The starting design was a 76-residue minibinder that lay with two helices against its target, a putative pre-16S rRNA nuclease from Candidatus Andersenbacteria. Every structure and binding outcome described here was computed, and none was measured.

Target sequence: MSGVVALDIGNRYIGIATVDHSGKIPYRYATIDRKSEDALAALKKICDEEKISIIVAGVPFHVEDGSETDQTRKTREFIAQLKTVLPDILEYIEIDETLTSQEAKRLLGIEGAPIAEEHAEAARILLYEYLNQVI

Starting design: QDLSSMSAEELIDLLMEMARALAKAFREARDNYYRAEREGGSRRRRRRRKREARRILRIYLDLLRYITRLYRRHHQ

Predicted complex (target, then binder):
């Protein structure tokens, strides 16, 4: 089975989730602090070590007309950079996170979780969305 | 099926099936909310559709967290 990671790409933190051996249950893998490390190098190392071939990324949209937000553009720009350093990735998949990312982070914020954990949880939910798609 | 007699693996599989159904219900409610926003529905209708989508989403997210805790206990 090809390895898969989901990314919640924020301005400061990138949340990362992957699946266990069963391929069924996503878990929080790591959070990259972009202020303290090179995100492209860190992701290259993770993807190489875990033999990742599929990257899932969340993208938000303006609900009113479906147009790109600044965050959508930044996410797509970061993915373009990833493609230059990760030749073994077979597929990059975008998932609408407009409601899910905000709600997941809001629920963890109520529980007092650190912001870095909120990003990894958002990535875990993205990966569930990928695995649970009926289309 | 009698839940009290299920193995942890059987229970996890059943709960994942329920999660897939909730995910589908969420996507339908989300699409209804998006439609209300994009078609210029009344403020009350847009708010109601958003609340419905968020309610289903919360149930789904709670189920996913429970599944994760159950899986971890079984595979410690």
């Amino acid at each position: 089975m090809s390895g898969v990671v989901a990314l919640d790409i924020g301005n400061r933190y990138i949340g990362i989730a992957t699946v266990d051996h069963s391929g069924k249950i996503p878990y929080r893998y790591a959070t990259i602090d972009r202020k303290s490390e090179d995100a492209l190098a860190a992701l290259k190392k993770i993807c190489d070590e875990e033999k990742i071939s599929i990257i899932v990324a969340g993208v938000p949209f303006h609900v009113e007309d479906g147009s790109e937000t600044d965050q959508t553009r930044k996410t797509r720009e970061f993915i373009a950079q990833l493609k230059t350093v990760l030749p073994d990735i077979l597929e990059y998949i975008e998932i609408d996170e407009t409601l899910t990312s905000q709600e997941a982070k809001r629920l963890l914020g109520i529980e007092g979780a650190p912001i870095a954990e909120e990003h990894a949880e958002a990535a875990r939910i993205l990966l569930y969305e990928y695995l649970n798609q009926v289309i | 099926q009698d839940l009290s007699s299920m193995s942890a693996e059987e229970l996890i599989d059943l709960l994942m099936e329920m999660a897939r159904a909730l995910a589908k219900a969420f996507r339908e409610a989300r699409d209804n909310y998006y439609r209300a926003e994009r078609e210029g529905g009344s403020r009350r209708r847009r708010r109601r559709r958003k609340r419905e989508a968020r309610r289903i989403l919360r149930i789904y997210l709670d189920l996913l967290r429970y599944i994760t805790r159950l899986y971890r206990r079984h595979h410690q």

The binder's F26, L57, L61 and L64 covered a patch formed by the target's L99, T100, E103, L107, I125 and Y128. At one end, the binder's Y33 and Y34 met the target loop carrying V63; at the other, its M16 and Y71 reached the target's Y128 and I25, respectively. Each mutant was built on the best design so far, called the reference, and compared with it. Edit positions always refer to the binder.

The first mutant changed M to W at position 16, in the first helix, where methionine rested on the target's Y128. The model rated it less likely to bind. Tryptophan touched the target's I25 as well as Y128, but the binder's T68 lost its hydrogen bond to the target's R124. The bulky ring may have nudged the neighboring helix.

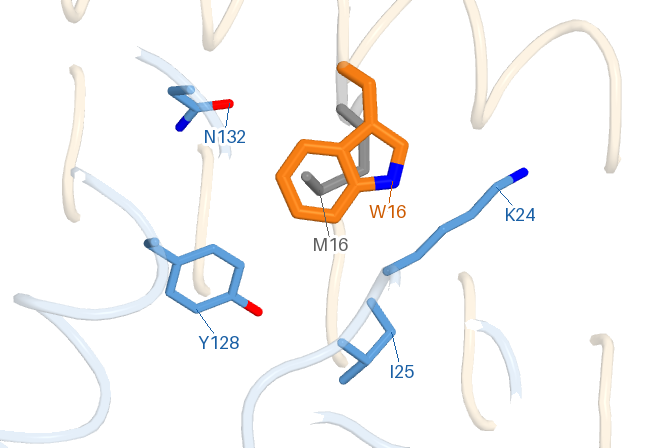
M to W at position 16 near the target's K24, I25, Y128 and N132, with the old side chain gray, the new one orange and target residues blue. Only one of the repeated predictions is pictured each time, with dashes for its possible hydrogen bonds; the discussion ignores those that don't recur across predictions.

In the second helix, Y to F at position 60 removed a hydroxyl that hydrogen-bonded to the target's N132. This mutant was less likely to bind, by the model. Phenylalanine only grazed the target's Y128, so the lost bond may have gone uncompensated in this design.

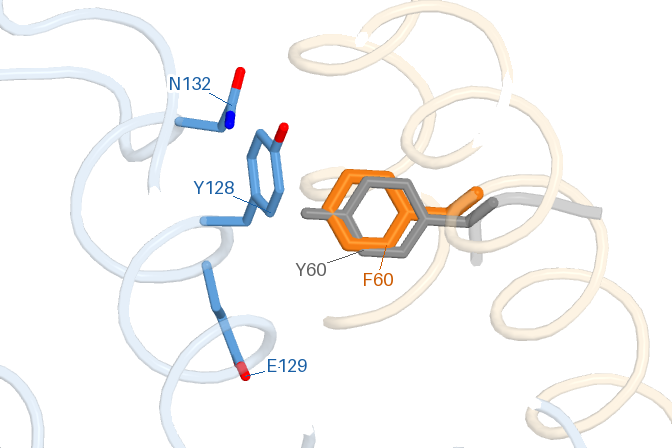
Y to F at position 60, with the target's Y128, E129 and N132.

The edit L to I at position 57 reshaped a side chain lying on the target's L99, T100 and E103. The predicted chance of binding fell. Isoleucine kept T100 and E103 but lost L99, suggesting that leucine, which branches farther from the backbone, fitted better.

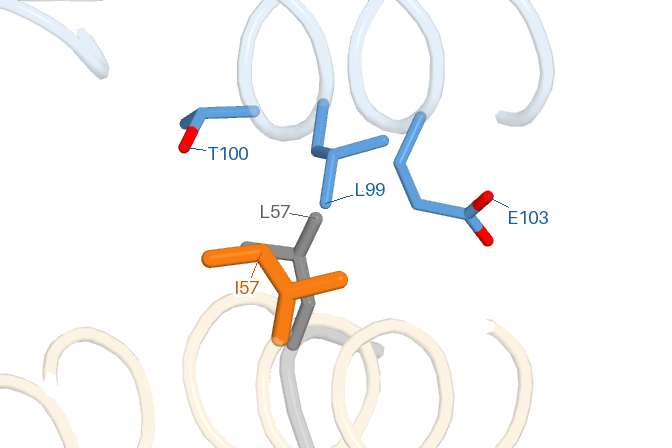
L to I at position 57, with the target's L99, T100 and E103.

One mutant combined F to P at position 26 with L to D at position 61. The phenylalanine had covered the target's L99 and T100, and the leucine its E103, L107 and I125. Binding became far less likely in the model, which could not place the binder with confidence. Proline disrupts helices, and aspartate would put a charge on a greasy patch beside an acid, so either could have been responsible.

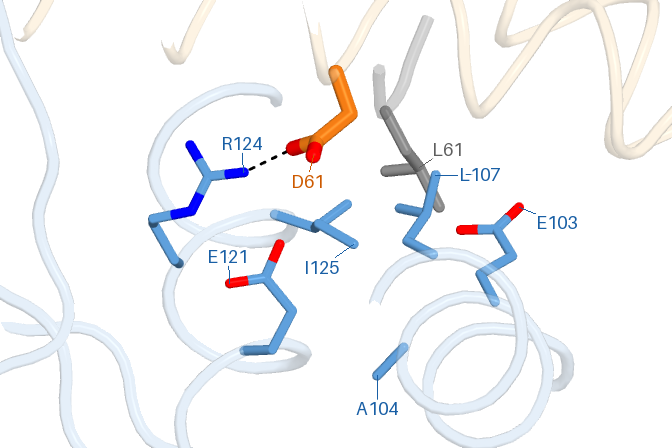
L to D at position 61, with the target's E103, A104, L107, E121, R124 and I125.

Another paired L to I at position 61 with L to T at position 64, replacing leucines that touched the target's E103, L107 and I125, and its Y128, respectively. By the model, it was more likely to bind, and it became the reference. Isoleucine kept the same partners, while threonine held Y128 and hydrogen-bonded to the target's R124, a bond the binder's T68 gave up. The binder's R65 also gained a salt bridge to the target's E121. The polar additions may have helped, though neither edit was tested alone.

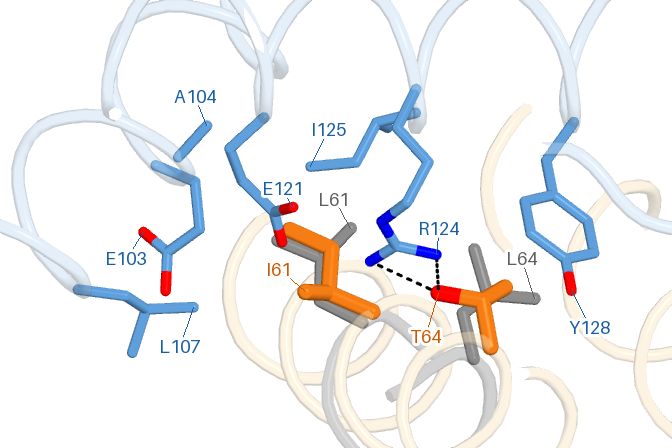
L to I at position 61 and L to T at position 64, with the target's E103, A104, L107, E121, R124, I125 and Y128.

With Y to F at position 71, the binder gave up the hydroxyl of a ring that hydrogen-bonded to the target's D20 and lay against D20 and I25. The prediction hardly moved, and the reference stayed. Phenylalanine preserved the packing, which suggests that the hydrogen bond added little.

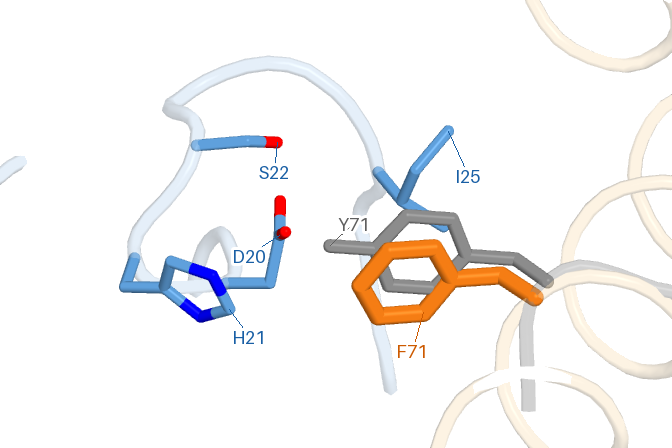
Y to F at position 71, with the target's D20, H21, S22 and I25.

The edit Y to W at position 33 enlarged a ring resting on the target's V63 and L99. The model judged this mutant more likely to bind, and the edit was carried forward. Tryptophan also reached the target's T98, and the binder's R30 gained hydrogen bonds to the backbone of the target's D96 and T98. The broader ring probably filled the space between these loops more fully.

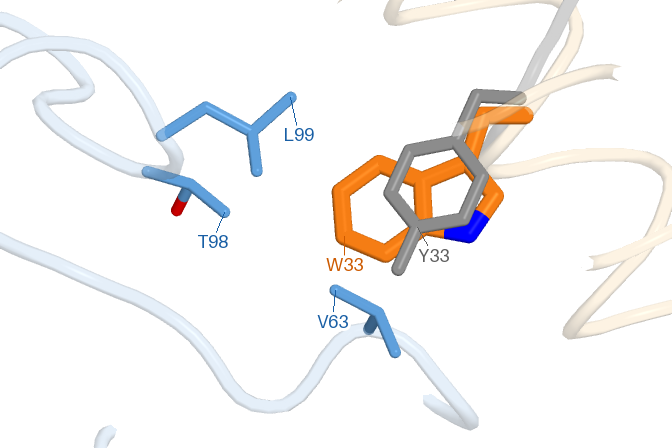
Y to W at position 33, with the target's V63, T98 and L99.

Next came Y to E at position 60, where tyrosine still hydrogen-bonded to the target's N132. The result was less likely to bind, by the model. Glutamate lost that bond and sat near the target's E129, where like charges probably repelled.

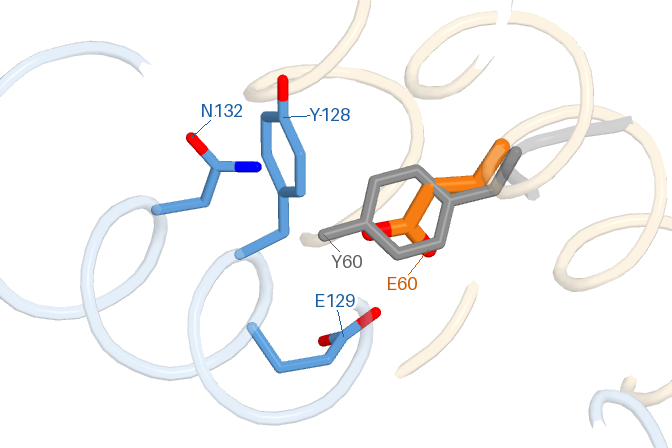
Y to E at position 60, with the target's Y128, E129 and N132.

The edit Y to F at position 60 was then repeated on the current reference, again removing the hydroxyl that bonded to the target's N132. This time the modelled likelihood of binding was about unchanged, and tyrosine stayed. Phenylalanine now settled against the target's Y128, perhaps offsetting the lost bond. An edit's effect can depend on the design around it.

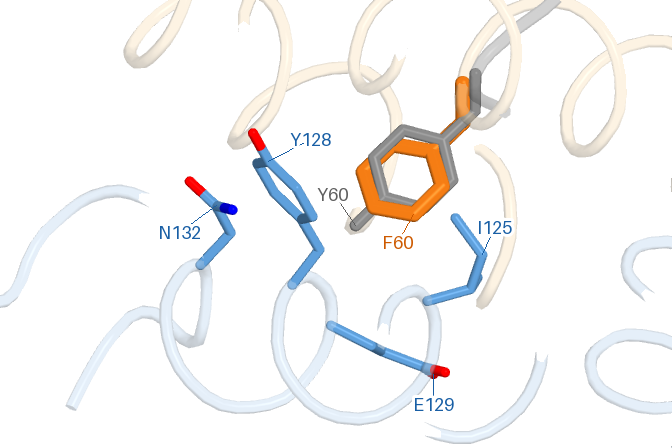
Y to F at position 60, with the target's I125, Y128, E129 and N132.

R to K at position 54 replaced an arginine that touched the target's L99 and formed a salt bridge with E103, close to the positive R106. The model saw no real difference, so the edit was dropped. Lysine kept only L99; losing an attraction and a repulsion together may have evened out.

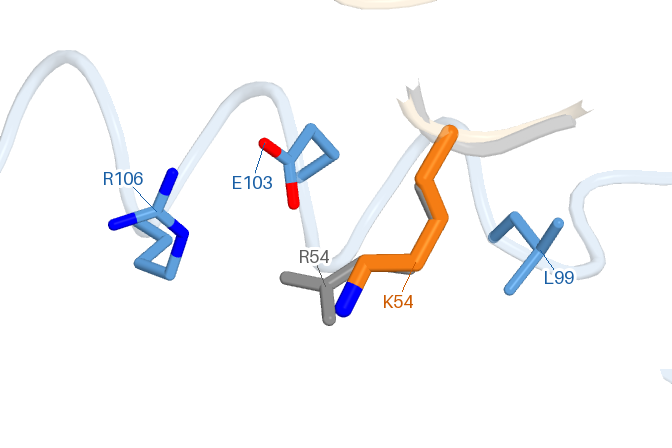
R to K at position 54, with the target's L99, E103 and R106.

M to L at position 16 replaced a methionine that by now touched the target's I25 and Y128. Binding was more likely, by the model, and this mutant became the reference. Leucine lay against the target's K24 and I25 and left Y128. Given the tryptophan result, a compact hydrophobic side chain seemed to suit this spot.

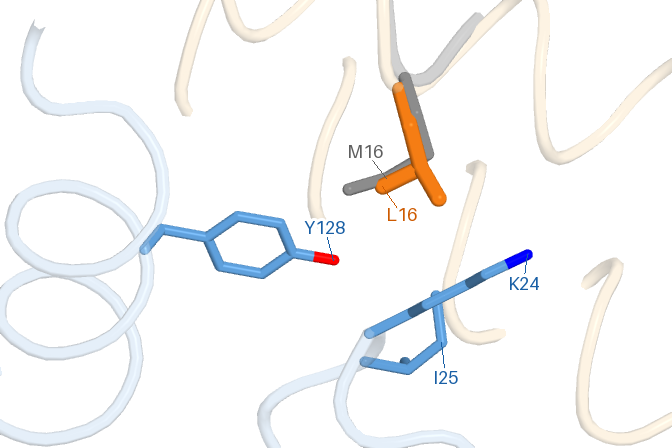
M to L at position 16, with the target's K24, I25 and Y128.

The edit E to I at position 37 changed an acid that leaned on the target's V63. The mutant was predicted to be about as likely to bind as the reference and was not kept. Isoleucine touched the target's V63 and E64, but extra contact at this edge apparently mattered little.

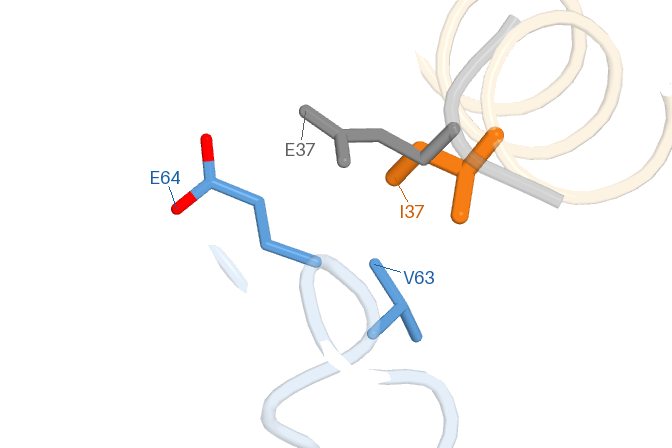
E to I at position 37, with the target's V63 and E64.

R to F at position 38 came together with L to Y at position 57. The arginine had hydrogen-bonded to the backbone of the target's V63, and the leucine had covered its L99, T100 and E103. The model found the mutant far less likely to bind. Phenylalanine merely brushed the target's E64. Tyrosine bonded to the T100 backbone and reached I125 but lost L99, while the binder's I61 came off the target's E103. Central crowding, the lost arginine bond or both could explain the drop.

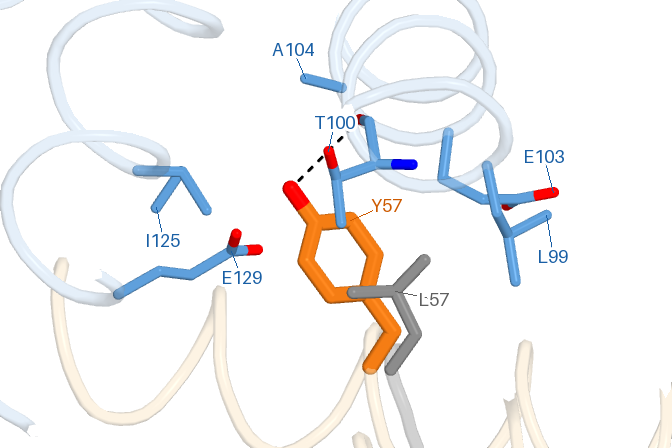
L to Y at position 57, with the target's L99, T100, E103, A104, I125 and E129.

R to Q at position 27 and R to M at position 58 replaced arginines that, respectively, skimmed the target's N132 and Q133 and rested on its L107. Together they made binding less likely in the model. Both new residues made only faint contact, and the binder's R30 switched its salt bridge from the target's D96 to E129. That shift may have hurt, but neither edit can be singled out.

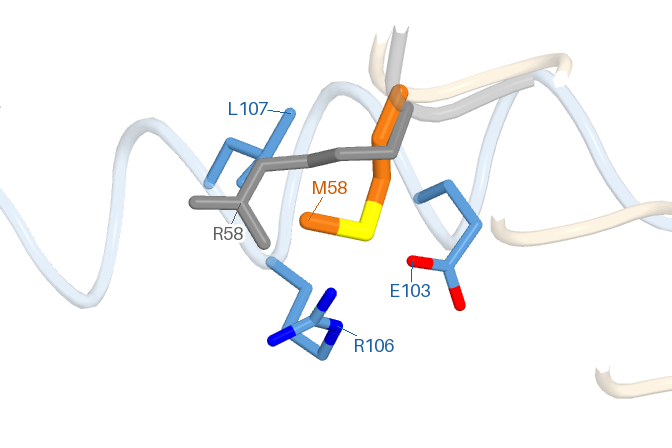
R to M at position 58, with the target's E103, R106 and L107.

M to E at position 18 altered a first-helix residue with no lasting target contact. The predicted chance of binding held level, and the reference stood. Glutamate also stayed clear of the target, which probably explains the tolerance.

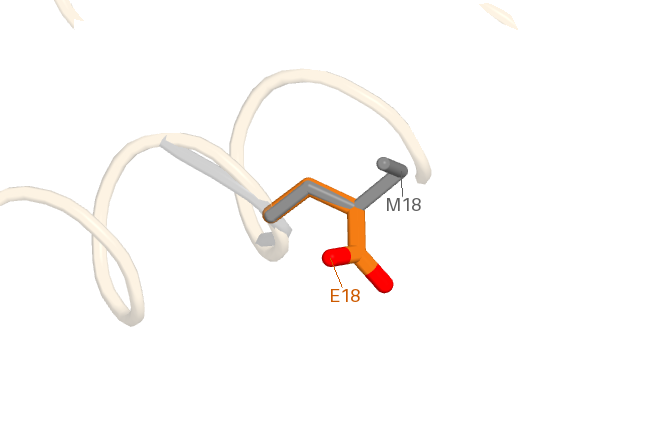
M to E at position 18, with no target residue near enough to draw.

D to R at position 13 was combined with R to Q at position 58, replacing a salt-bridge partner of the target's K24 and the arginine on its L107. By the model, binding was about as likely as before, and neither edit was kept. The new arginine found no stable partner, and glutamine only brushed the target's E103, R106 and L107. Neither original contact appeared essential.

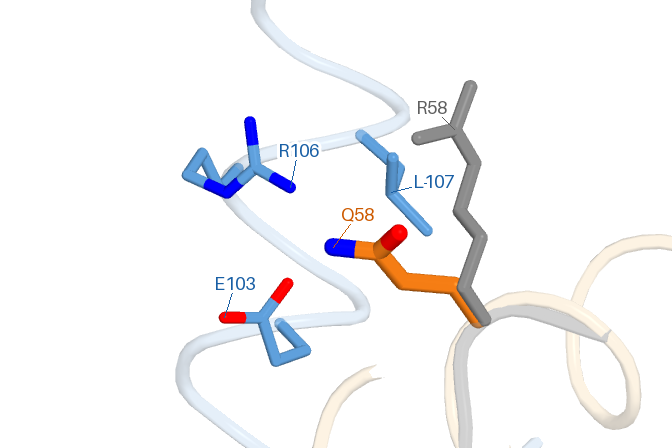
R to Q at position 58, with the target's E103, R106 and L107.

R to K at position 43 changed a second-helix residue that made no consistent contact with the target. The model's verdict was essentially unchanged, and arginine was retained. Lysine kept the charge and likewise remained off the interface.

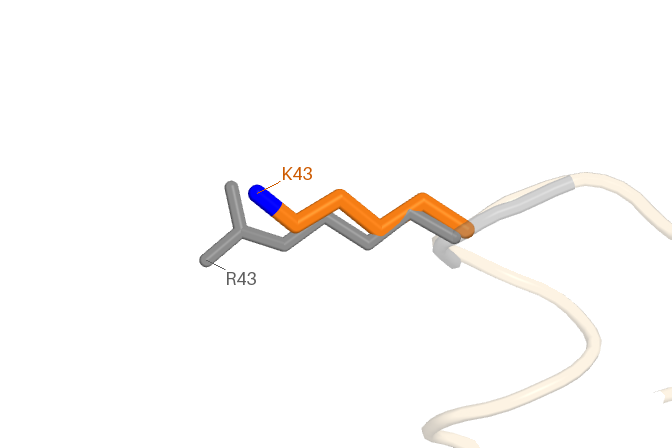
R to K at position 43, with no target residue near enough to draw.

The best design overall carried M to L at position 16, Y to W at position 33, L to I at position 61 and L to T at position 64. The model rated it far more likely to bind than the start and placed its interface with confidence.

Final design: QDLSSMSAEELIDLLLEMARALAKAFREARDNWYRAEREGGSRRRRRRRKREARRILRIYIDLTRYITRLYRRHHQ

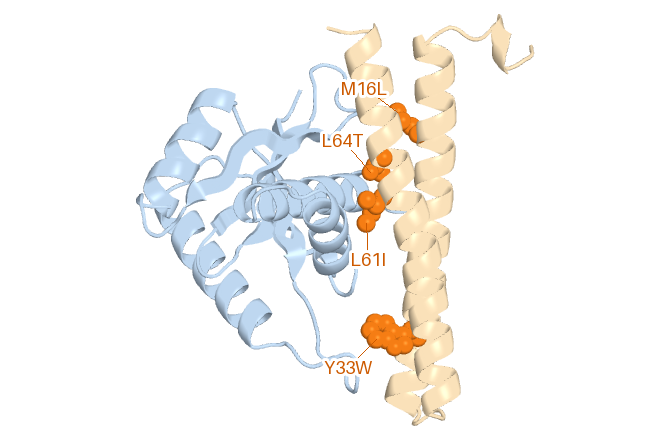
The final complex, with the target pale blue, the binder pale orange and side chains that differ from the start as orange spheres.

Against this target, the predictions favored a hydrophobic center, with the binder's F26, L57 and I61 spread over the target's L99, T100, L107 and I125. They favored a broad aromatic at position 33 against the target's V63, T98 and L99, and a compact hydrophobic residue at 16 against its K24 and I25. A small hydroxyl-bearing residue at 64, bonding to the target's R124, did well in combination with I61. Around these, the best design kept R30 on the target's D96, R38 on the V63 backbone, R65 on E111 and E121, and Y60 on N132, while positions 18, 37, 43, 54 and 71 tolerated the changes tried. The predictions disfavored tryptophan at 16, isoleucine at 57 and an acid at 60 beside the target's E129. The steepest predicted losses came from paired edits, one putting proline and an acid into the center, the other putting bulky rings at 38 and 57.